The target was cytidine deaminase from Bacteria candidate phyla.

Target sequence: MVTDLELKYLIEKAKLARENAFVPRSSHKVGACILTEDGEYFEGCNVESIISGLGTCAERAAIDHAVIHGKYNFKALVSFDAKINFPCGACLQYLLEFYQVSEKEITIISADMEGNIKTNSLFELQPHGYLTENNLDSLKSYKDKM

Starting minibinder sequence: GGGKAIKTLEDAREAIKRQAPNLSDKEVEETVKYIKENAFKELSKDAGLASVFIEYVKNGYSPEEAFEKAKKLAEEDN

Predicted starting complex, target first:
């Protein structure tokens, strides 16, 4: 369960990361920060491309940031935007695969510039997400790696 | 909170090295010394506070600044 201090820091990191967003197409900045089960923080921001399909969302960037440091077990993710907004379906589906790794619920938190906060479980936001039985043993082998 | 409780100064050193790999050995030891002299009682009781303290050190704050920032954040209402 995410503590109040962990939540405050997640929001702080996501808000700071948002300021570095690369958004030449939309000017719409989003920041994110993911908290691992072992207490580490990895932020991301959205990175757009002039070439459609090459961009990445803030949430995906935060997850990949954690993965390049060998972290595969996630406790919570914060998205920070001008107004409350939720991770896109692609990012939620990506998190669902990591849920199959850890077998632990991931808390999804949306926060905004006005101080509003909304908390959901991953399953509340993606109740019809794809759950694979193929390669499940391979996914679960990452549970013990961090 | 995540992570392992800091029960000894060696626990603190290991947590700093794991969480803030950008710190030199000198910076790690300076941080451990600060903890021993100023913060051990608080950090040993609160794994979340310890984790946020180390995050601020990782981000470039001195140990004194990091401890004050972590305590201030813990005291704020949302």
């Amino acid at each position: 369960m995410v503590t109040d201090l962990e939540l405050k820091y997640l929001i702080e990191k996501a808000k700071l990361a948002r300021e570095n967003a690369f958004v030449p197409r939309s000017s719409h900045k989003v920041g994110a920060c993911i908290l691992t089960e072992d207490g580490e923080y990895f932020e991301g921001c959205n990175v757009e491309s002039i070439i459609s399909g090459l961009g990445t969302c803030a949430e995906r960037a935060a997850i990949d940031h954690a993965v390049i440091h060998g972290k595969y077990n996630f406790k919570a993710l914060v998205s920070f935007d001008a107004k409350i907004n939720f991770p896109c379906g692609a990012c939620l589906q990506y998190l669902l695969e990591f849920y199959q790794v850890s077998e632990k619920e991931i808390t999804i938190i949306s926060a905004d510039m006005e101080g509003n906060i909304k908390t959901n479980s991953l399953f509340e936001l993606q109740p019809h997400g794809y759950l694979t039985e193929n390669n499940l043993d391979s996914l679960k082998s990452y549970k013990d790696k961090m | 909170g995540g992570g392992k409780a800091i029960k000894t100064l060696e626990d603190a050193r290991e947590a700093i090295k794991r969480q803030a790999p950008n710190l030199s050995d000198k910076e790690v030891e300076e941080t451990v010394k600060y903890i021993k002299e100023n913060a051990f009682k608080e950090l040993s009781k609160d794994a979340g506070l310890a984790s946020v303290f180390i995050e601020y050190v990782k981000n470039g704050y001195s140990p004194e600044e990091a401890f004050e920032k972590a305590k201030k954040l813990a005291e704020e209402d949302n």

Nothing here was measured: every structure and every effect on binding came from a prediction model.

## Candidate 1: Glu76

Replacing Glu76 with Val, in the binder's C-terminal loop, was predicted to be very harmful. Glu76 had made a backbone hydrogen bond with target Lys8, and with Val the model could not place the binder reliably. An acidic residue may suit the neighborhood of this lysine better than a branched hydrophobic one. The starting design remained the baseline.

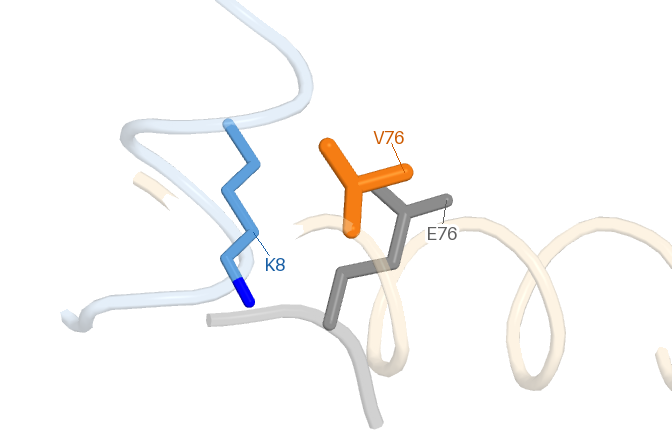
Glu76 to Val beside target Lys8, with the old side chain gray, the new one orange and the target blue. Dashes in these pictures mark polar contacts in a single prediction; a bond that most other predictions lack is treated as absent in the text.

## Candidate 2: Gly1

Changing Gly1 to Leu at the binder's N-terminus gave a predicted loss and was dropped. The glycine had only grazed target Thr3, Glu6 and Lys75, and the Leu version had no dependable docking position. A bulky nonpolar group was perhaps a poor match for these polar neighbors.

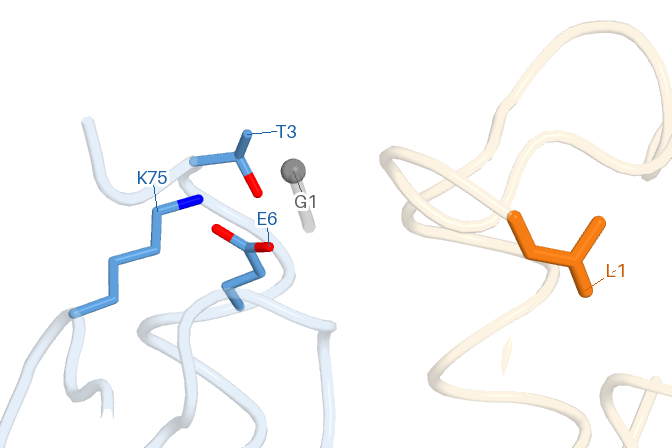
Gly1 to Leu, laid onto the earlier pose, with target Thr3, Glu6 and Lys75.

## Candidate 3: Arg18

Arg18 to Leu, in the binder's first helix, was computed to be strongly unfavorable. Arg18 had made only slight contact with target Glu40, yet with Leu the binder's placement became uncertain. Charges attract over a distance, so the arginine may have mattered more than its light touch suggested. Arg18 stayed.

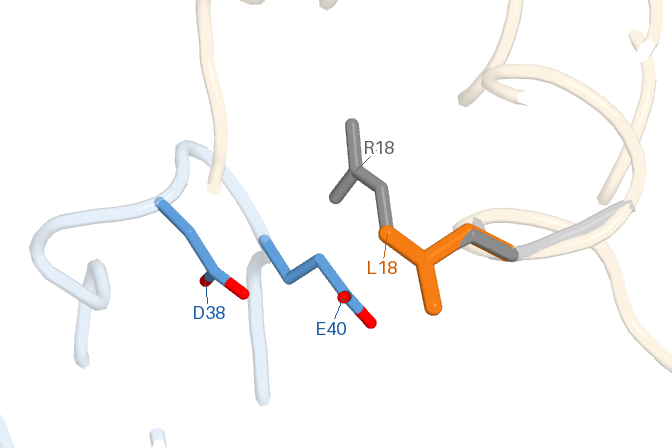
Arg18 to Leu, laid onto the earlier pose, with target Asp38 and Glu40.

## Candidate 4: Ala15

Ala15 to Arg, also in the first helix, was predicted to be helpful and became part of the baseline. Neither residue touched the target consistently. The new feature was that binder Arg18 lay close to target Lys71, a pairing of like charges that could hardly explain a gain. Extra positive charge may have suited the target's acidic surface at long range.

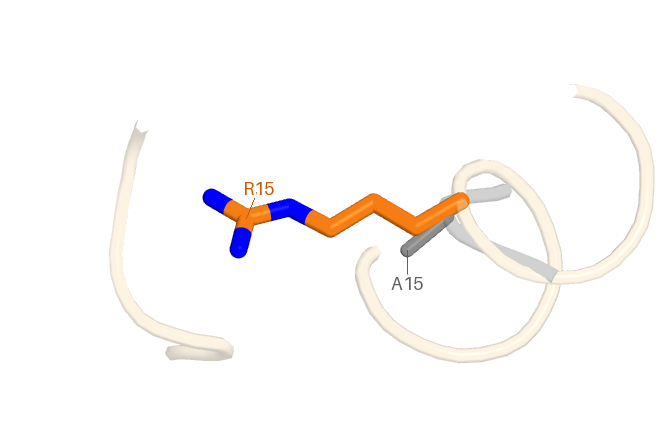
Ala15 to Arg, with no target residue close enough to be drawn.

## Candidate 5: Glu55

Shortening Glu55 to Asp, in the binder's third helix, produced a predicted gain. Like Glu, Asp hydrogen-bonded to target Tyr9 and rested against Tyr9 and Tyr41, but it also formed a salt bridge with target Lys13. The shorter side chain apparently placed the same charge to better effect.

Nearby, binder Ser51 settled against target Gly39 and switched its hydrogen bond from that residue's backbone to Tyr41. Binder Tyr56 lost its packing against target Glu12, and binder Asn59 its hydrogen bond to Tyr9. Asp55 was carried forward.

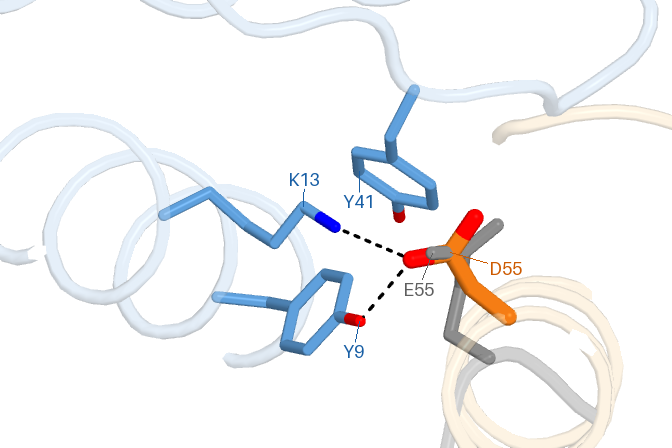
Glu55 to Asp among target Tyr9, Lys13 and Tyr41.

## Candidate 6: Asp55

With Asp55 changed to Tyr, the binder was far less likely to bind, by the model. The salt bridge and the contacts with target Tyr9 and Tyr41 vanished as the binder shifted. Tyr55 instead lay against target Lys13, Leu16 and Glu43 and hydrogen-bonded to the backbone of Ala17.

In the shift, binder Arg18 traded a salt bridge with target Asp38 for contact with His69, binder Gln19 left target Glu40, and binder Asp46 took up contact with Tyr9. A large neutral ring probably could not fill the role of a compact acid, and Asp55 remained.

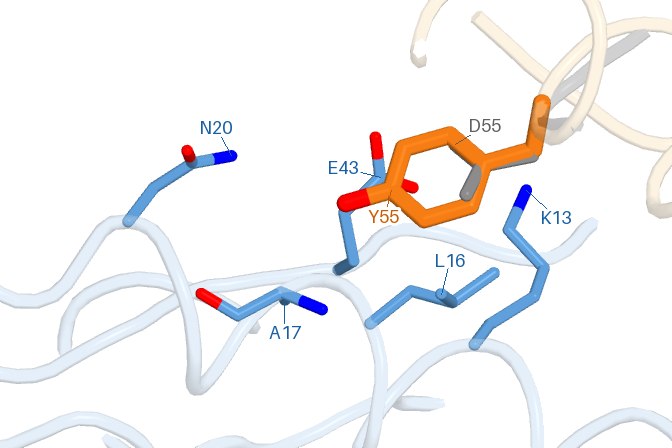
Asp55 to Tyr, with the old binder laid onto the new pose, near target Lys13, Leu16, Ala17 and Glu43.

## Candidate 7: Leu73

Leu73 to Val, in the binder's fourth helix, brought a large predicted loss and was not kept. Leu73 had nestled against target Leu5, Lys8 and Tyr9 and made a backbone hydrogen bond with Lys8. Val touched the same residues but lost that bond. It is shorter and branches next to the backbone, which may have spoiled the fit.

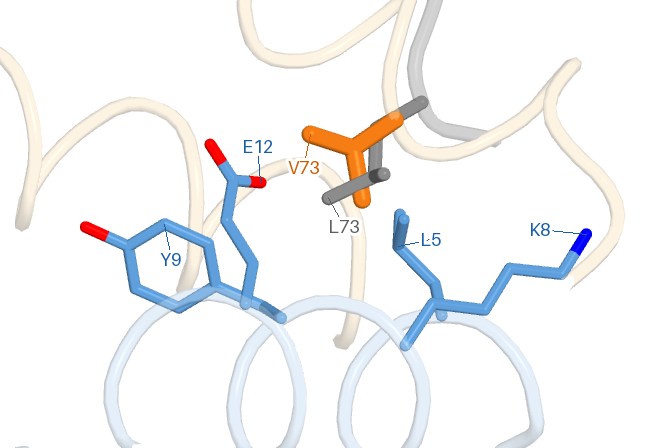
Leu73 to Val with target Leu5, Lys8, Tyr9 and Glu12.

## Candidate 8: Ala5

Replacing Ala5 with Lys, in the binder's N-terminal loop, was computed to be favorable, and the baseline took it on. Neither side chain had a lasting contact with the target. Elsewhere, binder Ser51 returned its hydrogen bond from target Tyr41 to the Gly39 backbone, and binder Val52 gained contact with Tyr41. Any benefit was presumably indirect, through these adjustments or the added positive charge.

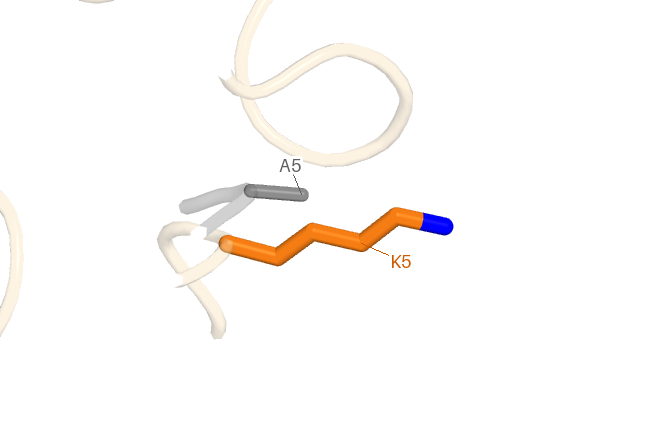
Ala5 to Lys, with no target residue near enough to be shown.

## Candidate 9: Leu73

Leu73 to Ile was predicted to be harmful, so Leu stayed. Ile kept the contacts with target Leu5, Lys8 and Tyr9 but not the backbone hydrogen bond with Lys8, and binder Ala74 came away from Leu5. Because Ile and Leu are the same size, the result pointed to shape: Ile, like Val, branches at the beta carbon.

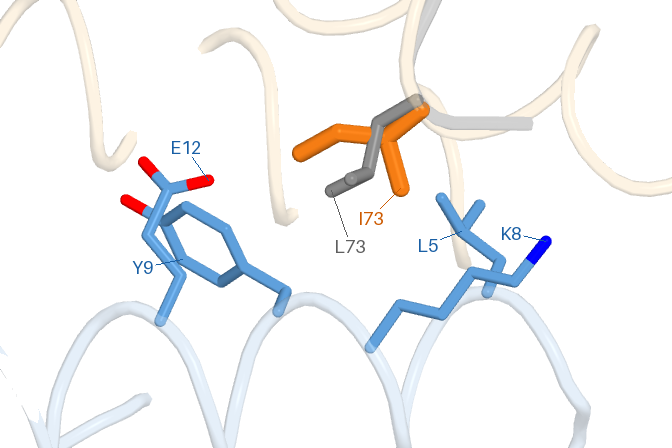
Leu73 to Ile with target Leu5, Lys8, Tyr9 and Glu12.

## Candidate 10: Leu73

Leu73 to Val, now on the baseline carrying Lys5, was again computed to be strongly unfavorable and was discarded. Val still touched target Leu5 and Tyr9, but lost both the packing and the hydrogen bond with Lys8. Its larger penalty compared with Ile suggested that reach mattered as well as branching.

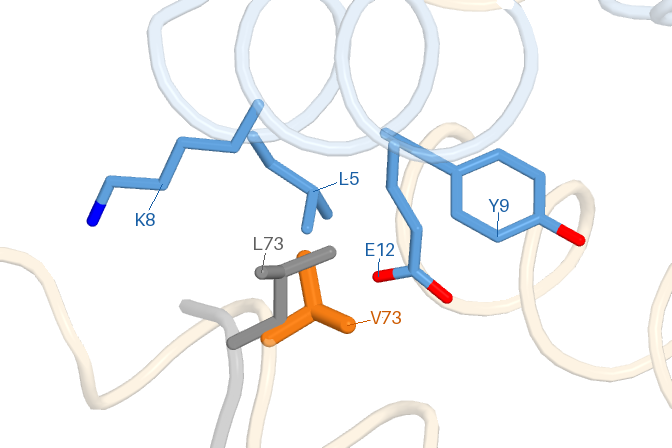
Leu73 to Val on the later baseline, with target Leu5, Lys8, Tyr9 and Glu12.

## Candidate 11: Tyr56

Exchanging Tyr56 for Leu in the third helix left the binder less likely to bind, by the model. Tyr56 had leaned on target Tyr9 and hydrogen-bonded to target Glu12, whereas Leu, lacking a hydroxyl, kept only the Tyr9 contact. Binder Ser51 also lost its bond to the target's Gly39 backbone. A new salt bridge from binder Lys69 to Glu12 evidently did not compensate, and the baseline stood.

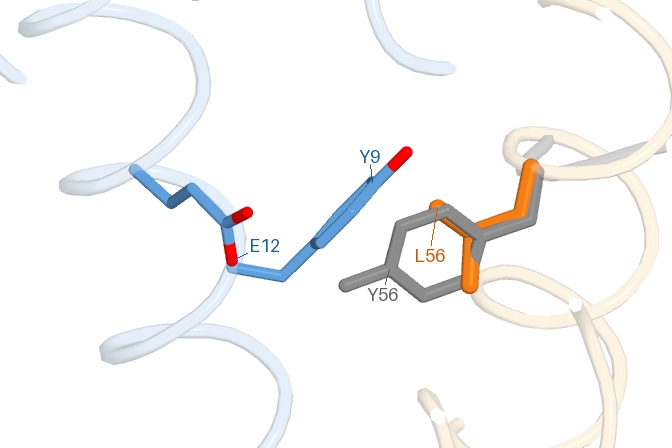
Tyr56 to Leu beside target Tyr9 and Glu12.

## Candidate 12: Gly2

Gly2 to Asn, near the binder's N-terminus, was predicted to be harmless, with no clear gain either. The glycine's backbone hydrogen bond with target Glu6 disappeared, and Asn found no stable partner. That bond therefore seemed to contribute little. The baseline kept Gly2.

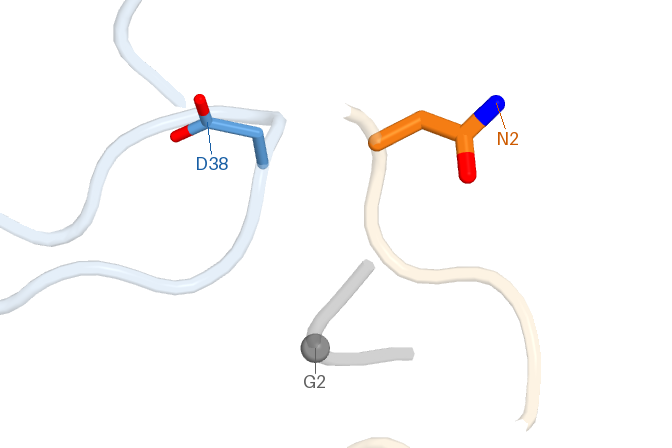
Gly2 to Asn, with the old binder laid onto the new pose, near target Asp38.

## Candidate 13: Tyr56

Tyr56 to Asp resulted in a predicted loss and was set aside. Asp touched and hydrogen-bonded to target Tyr9, but the bond to target Glu12 was gone, and an acid would tend to repel that glutamate. Binder Ser51 moved its hydrogen bond from target Gly39 to Tyr41, while binder Val52 lost touch with Tyr41. The residue that suited position 55 did not suit the next one along.

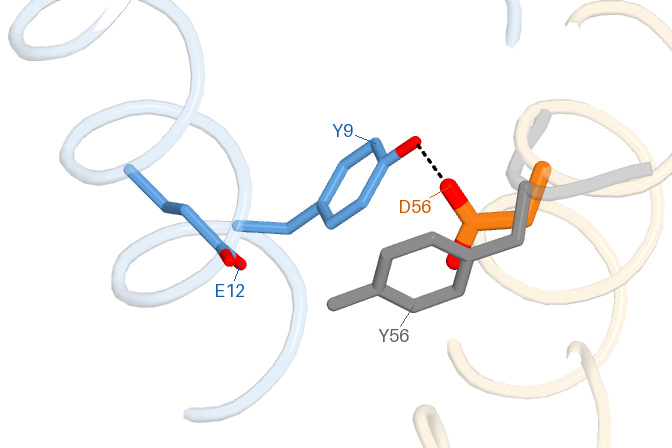
Tyr56 to Asp beside target Tyr9 and Glu12.

## Candidate 14: Lys58

The replacement of Lys58 by His, in the third helix, was computed to be unfavorable. Lys58 had brushed target Tyr41 and Phe42, and His made no regular contact. Binder Ser51 again swapped target Gly39 for Tyr41 as its hydrogen-bond partner, binder Val52 left Tyr41, and binder Asn59 regained its bond to target Tyr9. These mixed changes gave no clear explanation, though the loss of positive charge may have contributed. Lys58 was retained.

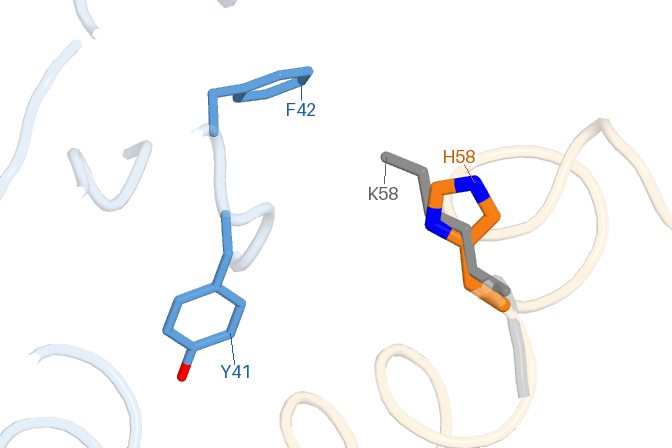
Lys58 to His near target Tyr41 and Phe42.

## Candidate 15: Tyr56

Enlarging Tyr56 to Trp was predicted to be harmful and was not adopted. Trp preserved the contact with target Tyr9 but made no hydrogen bond to target Glu12. Leu, Asp and Trp had all lost this bond, which suggested that tyrosine's value lay in holding a hydroxyl at the right distance from the glutamate.

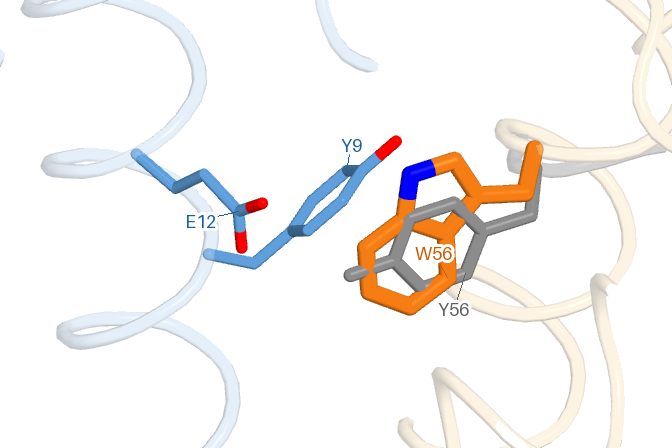
Tyr56 to Trp beside target Tyr9 and Glu12.

## Candidate 16: Ser51

Ser51 to Leu, in the third helix, made the binder much less likely to bind, by the model. Ser51 had sat against target Gly39 and hydrogen-bonded to its backbone, while Leu could only touch it. Setting a bulky hydrocarbon against a polar stretch of backbone probably caused crowding as well as removing the bond. The baseline kept Ser.

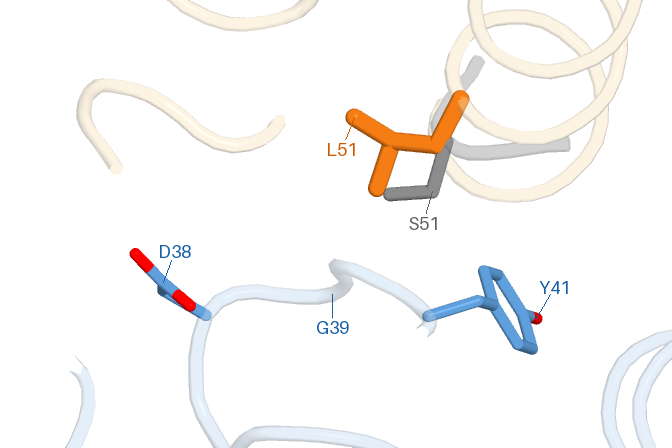
Ser51 to Leu with target Asp38, Gly39 and Tyr41.

## Candidate 17: Gly48

Gly48 to Ala, in the same helix, gave a predicted gain and entered the baseline. The glycine had only skimmed target Leu5 and Glu6, whereas the new methyl group pressed against Glu6. Ala likely filled a small gap, and its greater preference for helices may also have steadied this part of the binder.

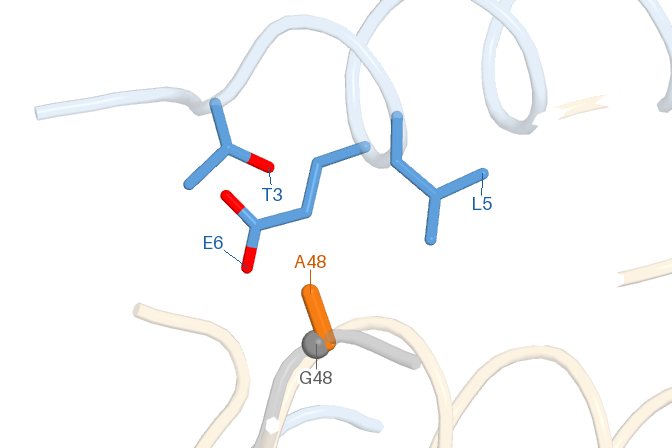
Gly48 to Ala near target Thr3, Leu5 and Glu6.

## Candidate 18: Leu49

Changing the neighboring Leu49 to Ile was computed to be highly unfavorable, and Leu49 was kept. Both side chains lay against target Leu5, so the contacts did not account for the difference. As at position 73, branching close to the backbone may have fitted poorly in the helix.

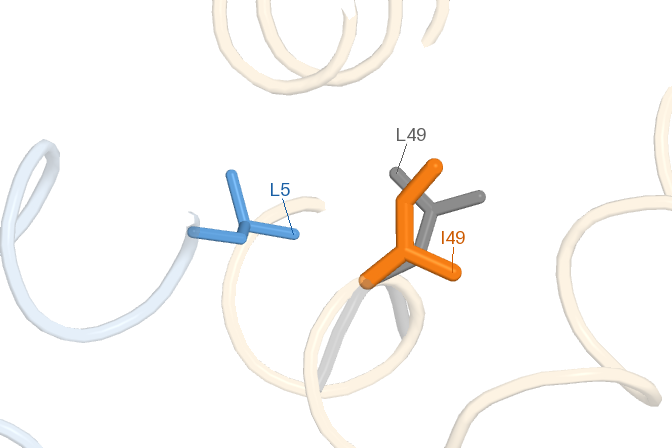
Leu49 to Ile against target Leu5.

## Candidate 19: Gln19

Gln19 to Leu, in the first helix, was predicted to be harmful and was left out. Leu touched target Glu40 as Gln had, but binder Arg18 lost a salt bridge with Glu40, and binder Ser51 lost its hydrogen bond to the target's Gly39 backbone. The polar amide probably supported this cluster of charged and polar groups better than a hydrocarbon could.

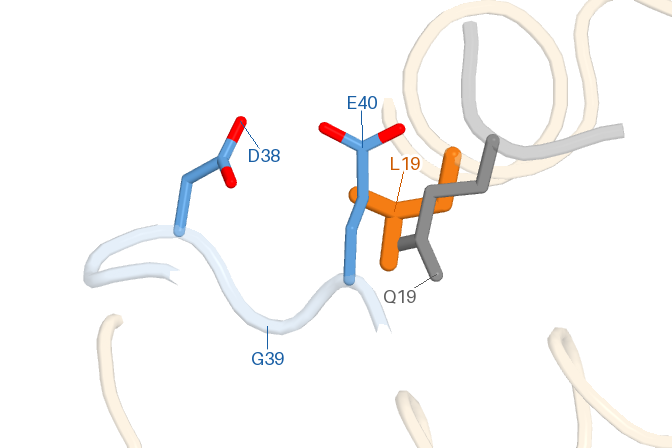
Gln19 to Leu with target Asp38, Gly39 and Glu40.

## The final design and the target's preferences

The best design was Candidate 17, which combined Ala5 to Lys, Ala15 to Arg, Gly48 to Ala and Glu55 to Asp. By the model, it was far more likely to bind than the starting design, and its interface was predicted with confidence.

Final sequence: GGGKKIKTLEDARERIKRQAPNLSDKEVEETVKYIKENAFKELSKDAALASVFIDYVKNGYSPEEAFEKAKKLAEEDN

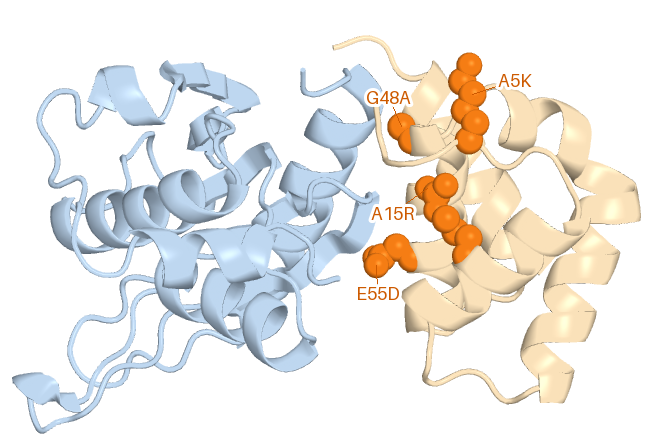
The final complex, with the target pale blue, the binder pale orange and the side chains that differ from the start as orange spheres.

The predictions favored a closely fitted hydrophobic center over target Leu5 and Tyr9, formed by binder Leu49, Val52, Leu73 and Ala74. Positions 49 and 73 did best with leucine, and position 48 preferred Ala to Gly against target Glu6.

Around that center, they favored specific polar partners on the binder: a short acid at 55 for target Tyr9 and Lys13, tyrosine at 56 for Glu12, and a small hydroxyl at 51 for the Gly39 backbone. Arg18 and Gln19 suited the target's acidic Asp38 and Glu40 patch, and Glu76 suited Lys8. Basic residues at binder positions 5, 15 and 58 were also preferred, although the contacts did not show why.

The replacements to avoid, by these predictions, were beta-branched residues at 49 and 73, a bulky ring at 55, anything that gave up the bond from 56 to target Glu12, and hydrophobic side chains at binder positions 1, 18, 19, 51 and 76, where the target presented a polar surface.